Changing a nanobody against a Paenibacillaceae transcriptional regulator

The target is a Paenibacillaceae transcriptional regulator, possibly just one domain of it: MTVILKPGVLDNLRNDMKMNDQEFSEFIGVSRSQLWRAKLPAVDKRFSLGKDFIAKVLAAFPNRTFEDIFFLDKVSHVCDKEISA

The starting nanobody, numbered sequentially rather than by an antibody scheme: QVQLQESGGGLVQTGGSLRLSCKASGRTVRIRTLAWSRQAPGKQREFVASIHRFEDITYYSGSVKGRFTVSRDNAKETVYLQMNDLKPEDSAVYYCAASTRTGRLTGPSDYAYWGRGTQVTVSS

Predicted starting complex, target first:
């Protein structure tokens, strides 16, 4: 299972605050690189979203819950079925 | 750094109203909380009200709750304190303060930046 950002939620917050990416990352207390990596698809080898990032985002937006911003992505295994015709 | 400039103080009669303004300038990007405190002669500085810079989160001291309203206009980088039903006990120098932290921040040490203050005098 992987924690990912809900699509568009952080970008909408940044837009509502009238901030660019540099200002927004400073407000949350993360680097621009950390913010960019957290927005990548979970399958991308450069993807990174850890507990420190989660904590900083939630501290910056105290009216938002984990579930408002993040999503627990269940990695579905397509079961390899040995299929006999 | 952050500079804070209060305005709007003055002399008002008991039962009257007054609106204070605090303009923030400088490197404000990390500011999360803006607040008002006040200090009467011979008394300690006391928390009045606070507001989160972007979310609808406000806190008030018990002595002003229901009479004072804190608000903001982020386009002007300004926070306001609307003071209604003023009493002689509200007479003080009112200070604007700012913090990079969030939460109920009621102590002076919770705020890194302070304005020079504006005098409010409520006559009997």
């Amino acid at each position: 299972m992987t924690v990912i950002l809900k699509p568009g939620v952080l970008d909408n917050l940044r837009n509502d605050m009238k901030m660019n990416d540099q200002e927004f990352s400073e407000f949350i207390g993360v680097s621009r690189s950390q913010l960019w990596r957290a927005k990548l698809p979970a399958v991308d080898k450069r993807f990174s979203l850890g507990k420190d990032f989660i904590a900083k985002v939630l501290a910056a937006f105290p009216n938002r819950t984990f579930e408002d911003i993040f999503f627990l992505d269940k990695v579905s295994h397509v079961c390899d079925k040995e299929i006999s015709a | 750094q952050v500079q804070l400039q209060e305005s709007g103080g003055g002399l008002v009669q008991t039962g009257g109203s007054l609106r204070l303004s605090c303009k923030a300038s400088g490197r404000t990007v990390r500011i999360r909380t803006l607040a008002w405190s006040r200090q009467a002669p011979g008394k300690q500085r006391e928390f009045v009200a606070s507001i989160h810079r972007f979310e609808d989160i406000t806190y008030y001291s018990g002595s002003v709750k229901g009479r004072f309203t804190v608000s903001r206009d982020n386009a002007k980088e300004t926070v306001y304190l609307q003071m209604n039903d003023l009493k002689p006990e509200d007479s003080a120098v009112y200070y604007c303060a700012a913090s990079t932290r969030t939460g109920r921040l009621t102590g002076p040490s919770d705020y890194a930046y302070w304005g020079r203050g504006t005098q409010v005098t409520v006559s009997s």

All structures and binding effects here are computed, not measured in a lab.

Carrying R32->E/T102->V, the binder is predicted to bind far worse than the starting design. In CDR1, R32 hydrogen-bonds to the backbone of target F27 and I28 and rests against F27 and A60. In CDR3, T102 hydrogen-bonds to target A59's backbone and touches P62. The mutant has no reliable placement, plausibly because neither glutamate nor valine can donate those bonds.

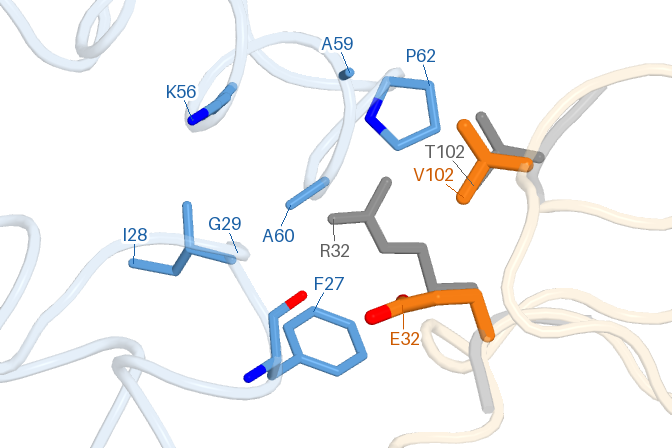
R32->E/T102->V overlaid on the earlier pose near target F27, I28, A59 and P62, with old side chains gray, new ones orange and target residues blue. The close-ups each come from a single predicted structure, whose polar contacts are dashed; the description keeps to bonds found in a majority of the models.

The mutant I31->L/R32->Q is a large predicted regression from the running best, still the starting design. Its pose is uncertain. Binder I31 only grazes target F27, so I suspect the loss of R32's charge and reach, though the changes aren't separated.

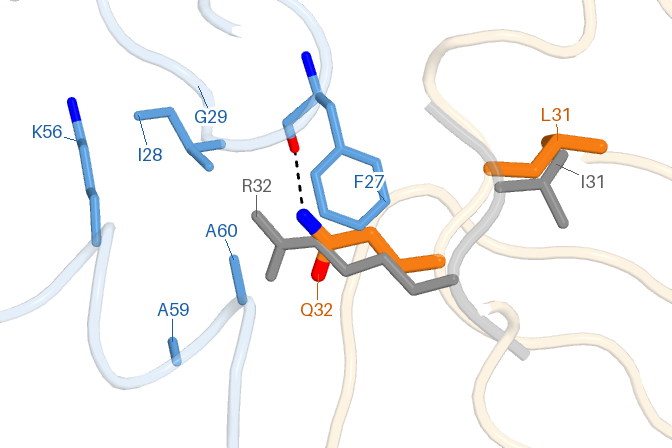
I31->L/R32->Q beside target F27, I28 and A60.

Applied to this binder, R32->Q/T102->H is predicted to be very detrimental, with no dependable pose. Neutral glutamine may hold the target backbone at F27 less well than arginine, and histidine may be too bulky beside target A59.

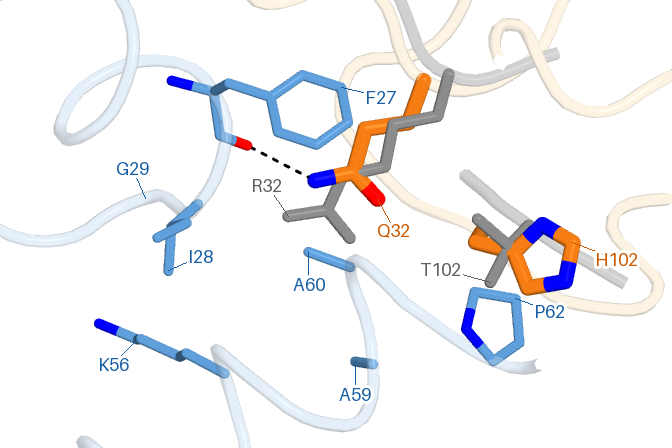
R32->Q/T102->H near target F27, A59 and P62.

With F54->Y/I57->Y in CDR2, the binder is expected to bind better, and this mutant becomes the running best. F54 lies against target M17, M19 and F27, whereas Y54 meets L13, D16, M17 and F61 and hydrogen-bonds to D16. Y57 keeps isoleucine's contacts with target P62 and N63, and binder V29 picks up target M19. The new bond could help, as could a flat ring against proline, but neither is tested alone.

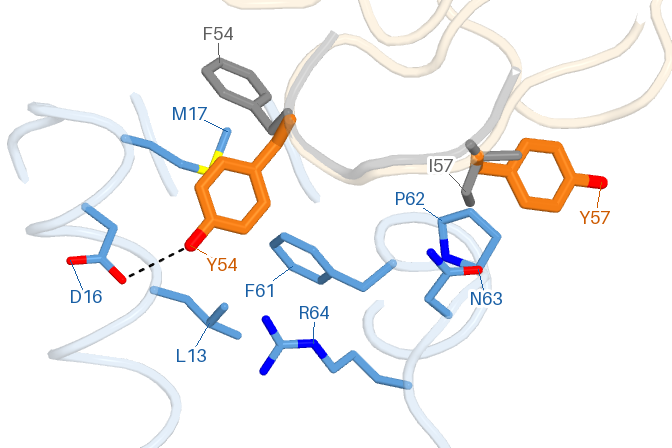
F54->Y/I57->Y with target D16, M17, F61, P62 and N63.

For R30->K/E55->K, the prediction is a steep drop from the running best, without a trustworthy pose. Binder R30 touches target E26, and lysine keeps its charge. Binder E55 contacts target F61 and N63, bonds to N63's backbone and forms a salt bridge with R64. Putting a positive charge opposite that arginine seems the likelier problem.

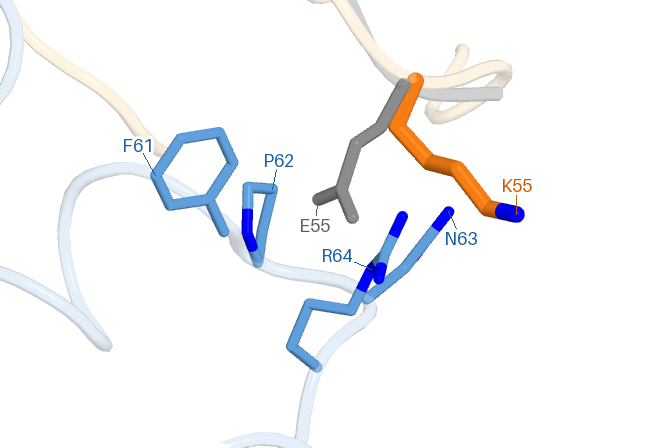
E55->K overlaid on the earlier pose near target F61, N63 and R64.

Applied to the running best, I31->V/Y54->P is predicted to harm binding badly, and the placement is unresolved. Trimming the peripheral I31 looks mild. Proline, however, removes the aromatic ring against target M17 and F61 and may distort CDR2.

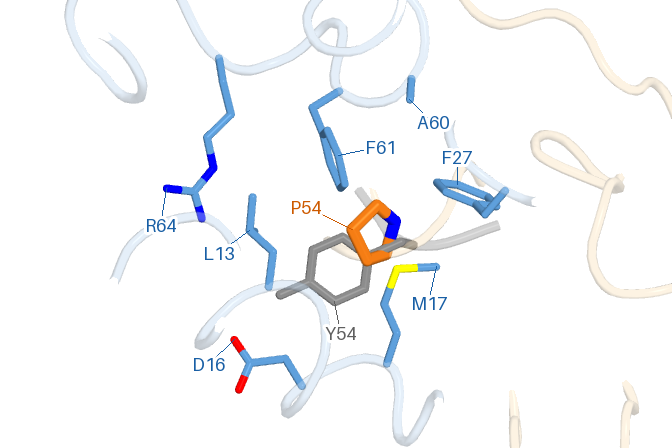
Y54->P near target D16, M17 and F61.

Carrying V29->K/T102->L, the binder is modelled as binding much worse, with no clear pose. V29 in CDR1 sits against target M19, E23 and E26. Lysine might seem suited to those glutamates, but any benefit doesn't show here. It may fit poorly, or leucine's inability to bond to target A59 may dominate.

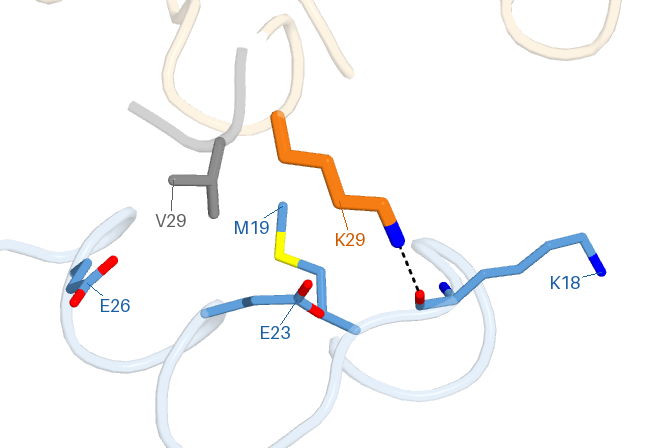
V29->K beside target M19, E23 and E26.

D56->S/T102->L comes out as a major predicted regression, and no convincing complex forms in the model. Binder D56 bonds to target N63 through its own backbone, which serine could also do. That casts suspicion on leucine, which lacks threonine's hydroxyl, although D56 might also shape CDR2.

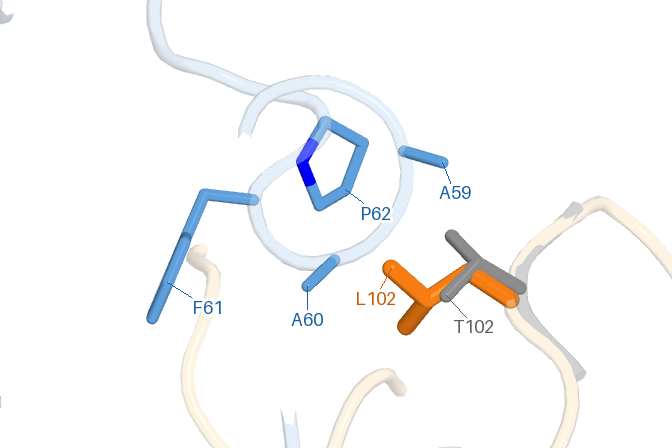
T102->L overlaid on the earlier pose near target A59 and P62.

In this binder, V29->F/H52->W is expected to be strongly detrimental, leaving the pose in doubt. H52 in CDR2 hydrogen-bonds to target A60's backbone and leans on P62. Both replacements are larger, so crowding there or at target E23 and E26 is plausible.

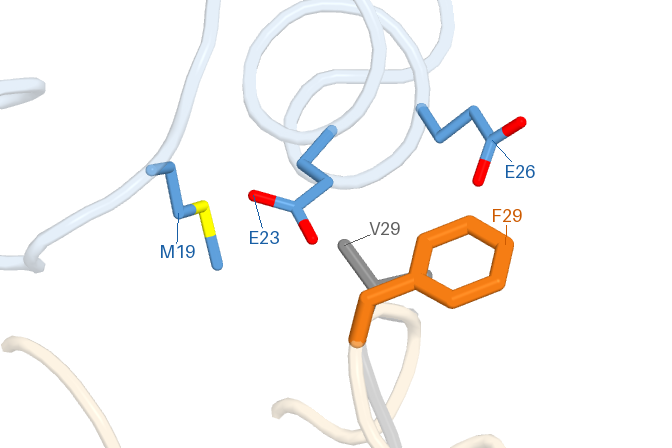
V29->F overlaid on the earlier pose near target M19, E23 and E26.

With H52->V/Y57->K, predicted binding is far weaker than for the running best, and the binder can't be placed reliably. Valine cannot make histidine's bond to target A60, and lysine replaces a ring with a flexible chain. Both probably offer target P62 a poorer surface.

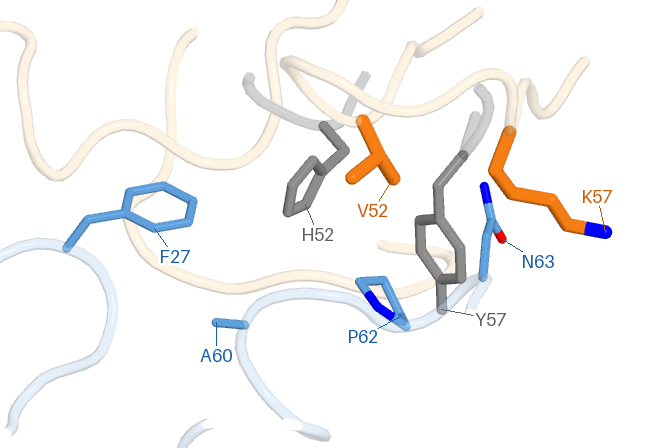
H52->V/Y57->K near target A60, P62 and N63.

The mutant Y54->F/E55->D is a large computed step down, with an uncertain pose. Phenylalanine gives up the bond to target D16, but it is the starting residue. I suspect aspartate, which keeps the charge yet may be a carbon too short to serve both target N63 and R64.

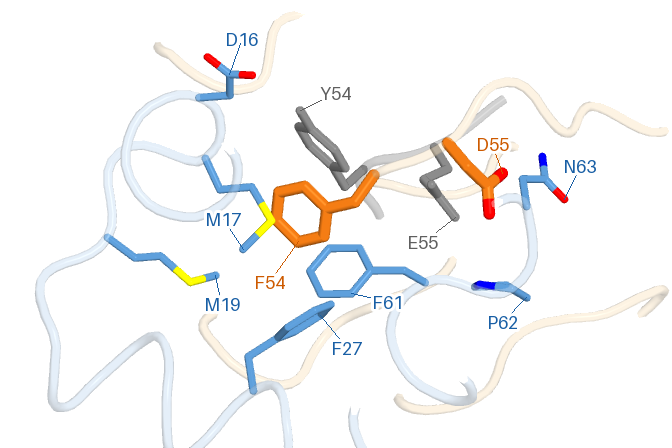
Y54->F/E55->D with target D16, M17, F27 and N63.

Applied here, H52->F/Y57->L is predicted to be detrimental, though less severely, and a pose survives. F52 still touches target P62 but loses the bond to A60. L57 keeps P62 and loses N63. Binder E55 gains contact with P62 while losing its bond to N63's backbone. Greasy contact apparently doesn't make up for those polar links.

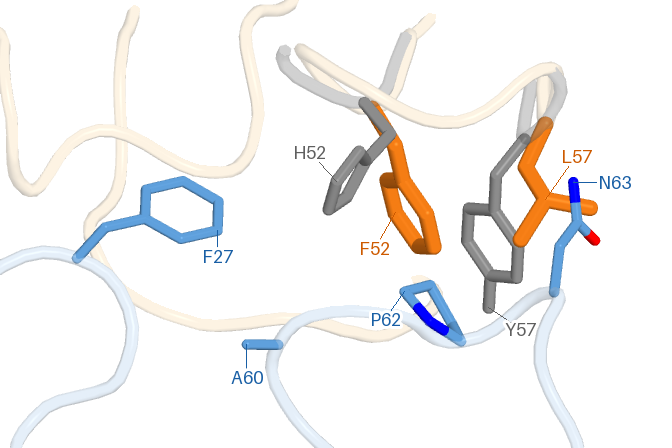
H52->F/Y57->L beside target A60, P62 and N63.

Carrying R30->G/Y54->F, the binder is expected to bind far worse, and no credible placement emerges. Glycine removes the side chain against target E26 and may loosen CDR1. Since the starting design accommodates F54, glycine is the stronger suspect.

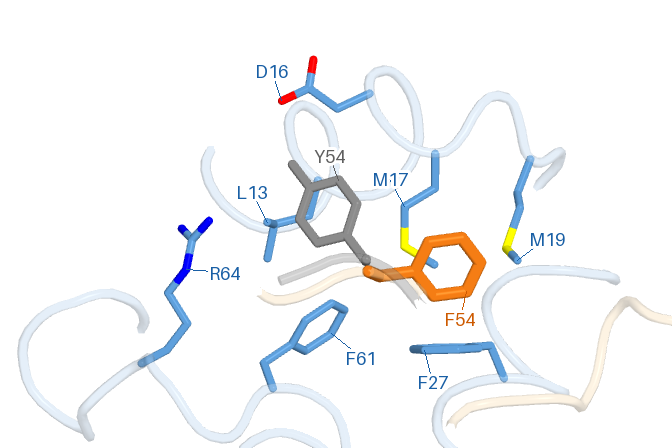
Y54->F overlaid on the earlier pose near target D16, M17, M19 and F27.

For Y57->I/T102->N, the model gives a large regression from the running best. N102 bonds to the backbone of both target A59 and A60 and still touches P62, while I57 keeps only N63. But binder H52 loses both A60 and P62, and E55 loses its salt bridge to target R64 while gaining contact with P62. The extra bond may come at the price of displacing CDR2.

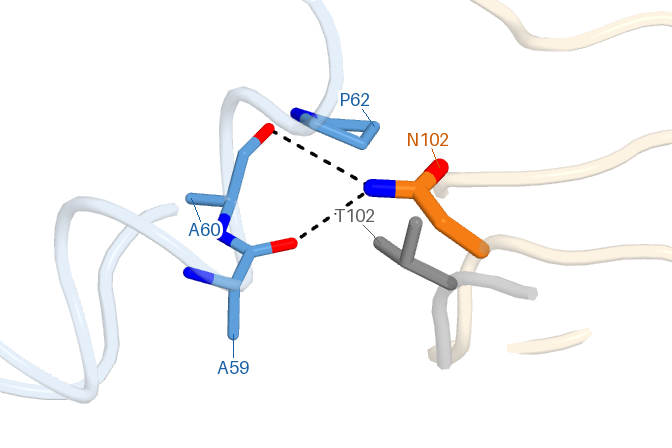
T102->N with target A59, A60 and P62.

H52->I/D56->L is predicted to be highly detrimental to binding, with no settled pose. Isoleucine can't supply the side-chain bond to target A60, and leucine may disturb the stretch of binder backbone that bonds to target N63.

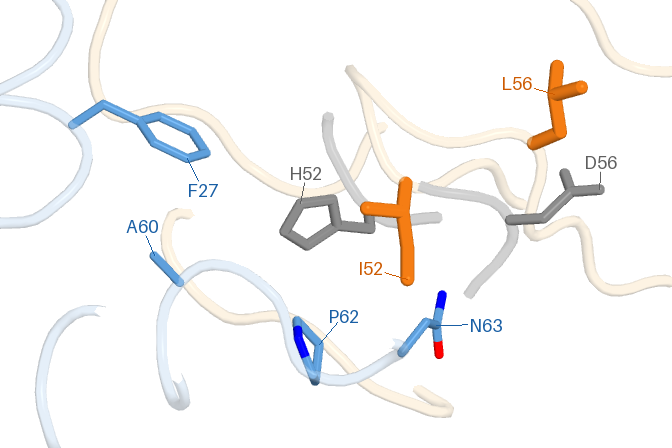
H52->I/D56->L near target A60, P62 and N63.

With R32->K/Y54->F, the binder is predicted to bind better, and this mutant takes over as the running best. K32 keeps the bond to target F27's backbone and the contacts with F27 and A60, but drops the bond to I28. F54 gives up target D16 and its neighbours L13 and F61, returning to M17, M19 and F27. Binder V29 loses target M19, and T102 loses P62. The contacts don't explain the gain, but they suggest that the bonds to D16 and I28 are dispensable.

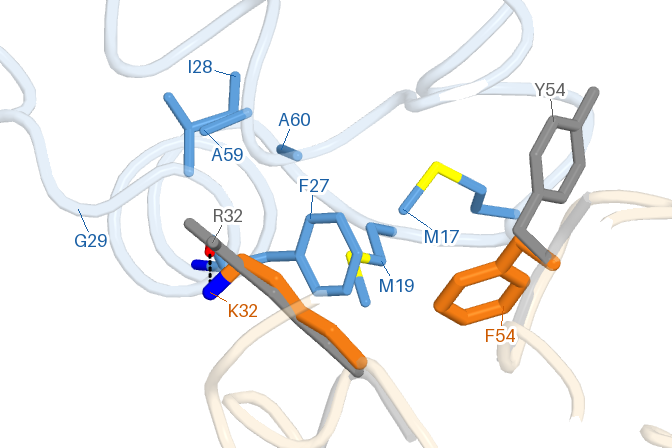
R32->K/Y54->F with target M17, M19, F27, I28 and A60.

The mutant H52->P/F54->M falls far below the new running best in predicted binding, and its pose is unreliable. Proline removes the bond to target A60 and constrains CDR2. Methionine is hydrophobic but may fill the patch at target M17, M19 and F27 less well than a ring.

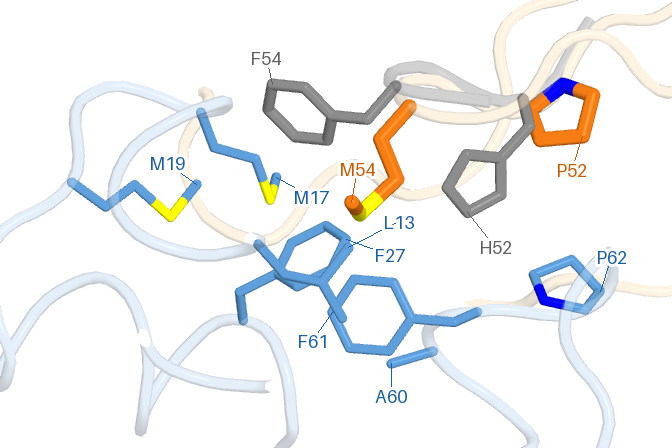
H52->P/F54->M near target M17, M19, F27, A60 and P62.

Applied to the running best, V29->I/H52->K is expected to be very detrimental, again without a dependable pose. Isoleucine adds just one carbon beside target E23 and E26. Lysine can donate hydrogen bonds, but probably can't copy histidine's compact fit at target A60 and P62.

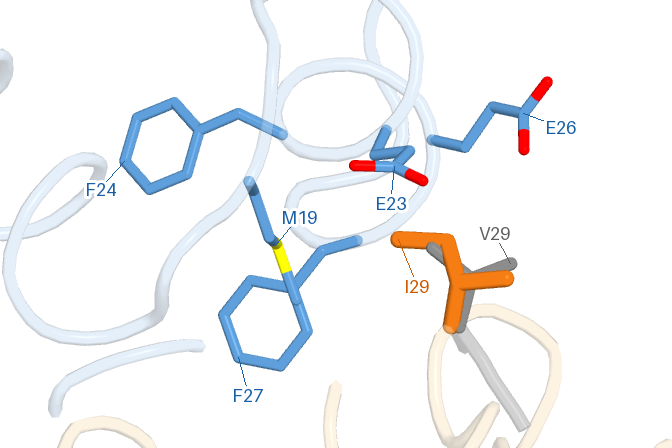
V29->I beside target M19, E23 and E26.

The best design overall is the R32->K/Y54->F mutant, which differs from the start only by R32->K/I57->Y. It is predicted to bind far better than the start, with moderate confidence in the interface. Its sequence is: QVQLQESGGGLVQTGGSLRLSCKASGRTVRIKTLAWSRQAPGKQREFVASIHRFEDYTYYSGSVKGRFTVSRDNAKETVYLQMNDLKPEDSAVYYCAASTRTGRLTGPSDYAYWGRGTQVTVSS

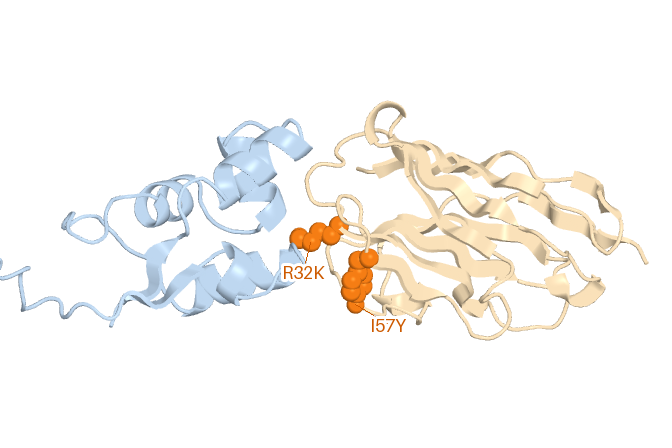
The final complex, with the target pale blue, the binder pale orange and side chains that differ from the start as orange spheres.

For this target, the predictions favor an interface built around CDR2. Binder H52 supplies a compact ring that bonds to target A60's backbone and touches P62, and every mutant replacing it fares worse. Position 54 suits an aromatic, F or Y, near target M17. Position 55 suits a full-length glutamate reaching target N63 and R64, with D56's backbone also holding N63. Tyrosine at 57, over target P62 and N63, is present in both improved designs.

In CDR1, the predictions favor a long, positive side chain at 32, K or R, against target F27's backbone. They also favor keeping the small V29 by target E23 and E26, along with binder R27, which forms a salt bridge to E26, and R30, which touches it. In CDR3, they favor the small, polar T102 bonding to target A59.

The changes to avoid are prolines in CDR2, glycine at 30, a shortened or reversed charge at 55, loss of the positive charge at 32, extra bulk at 29 or 102, and nonpolar replacements for side chains that bond to the target backbone. Every mutant carries two changes, so each of these preferences is an inference.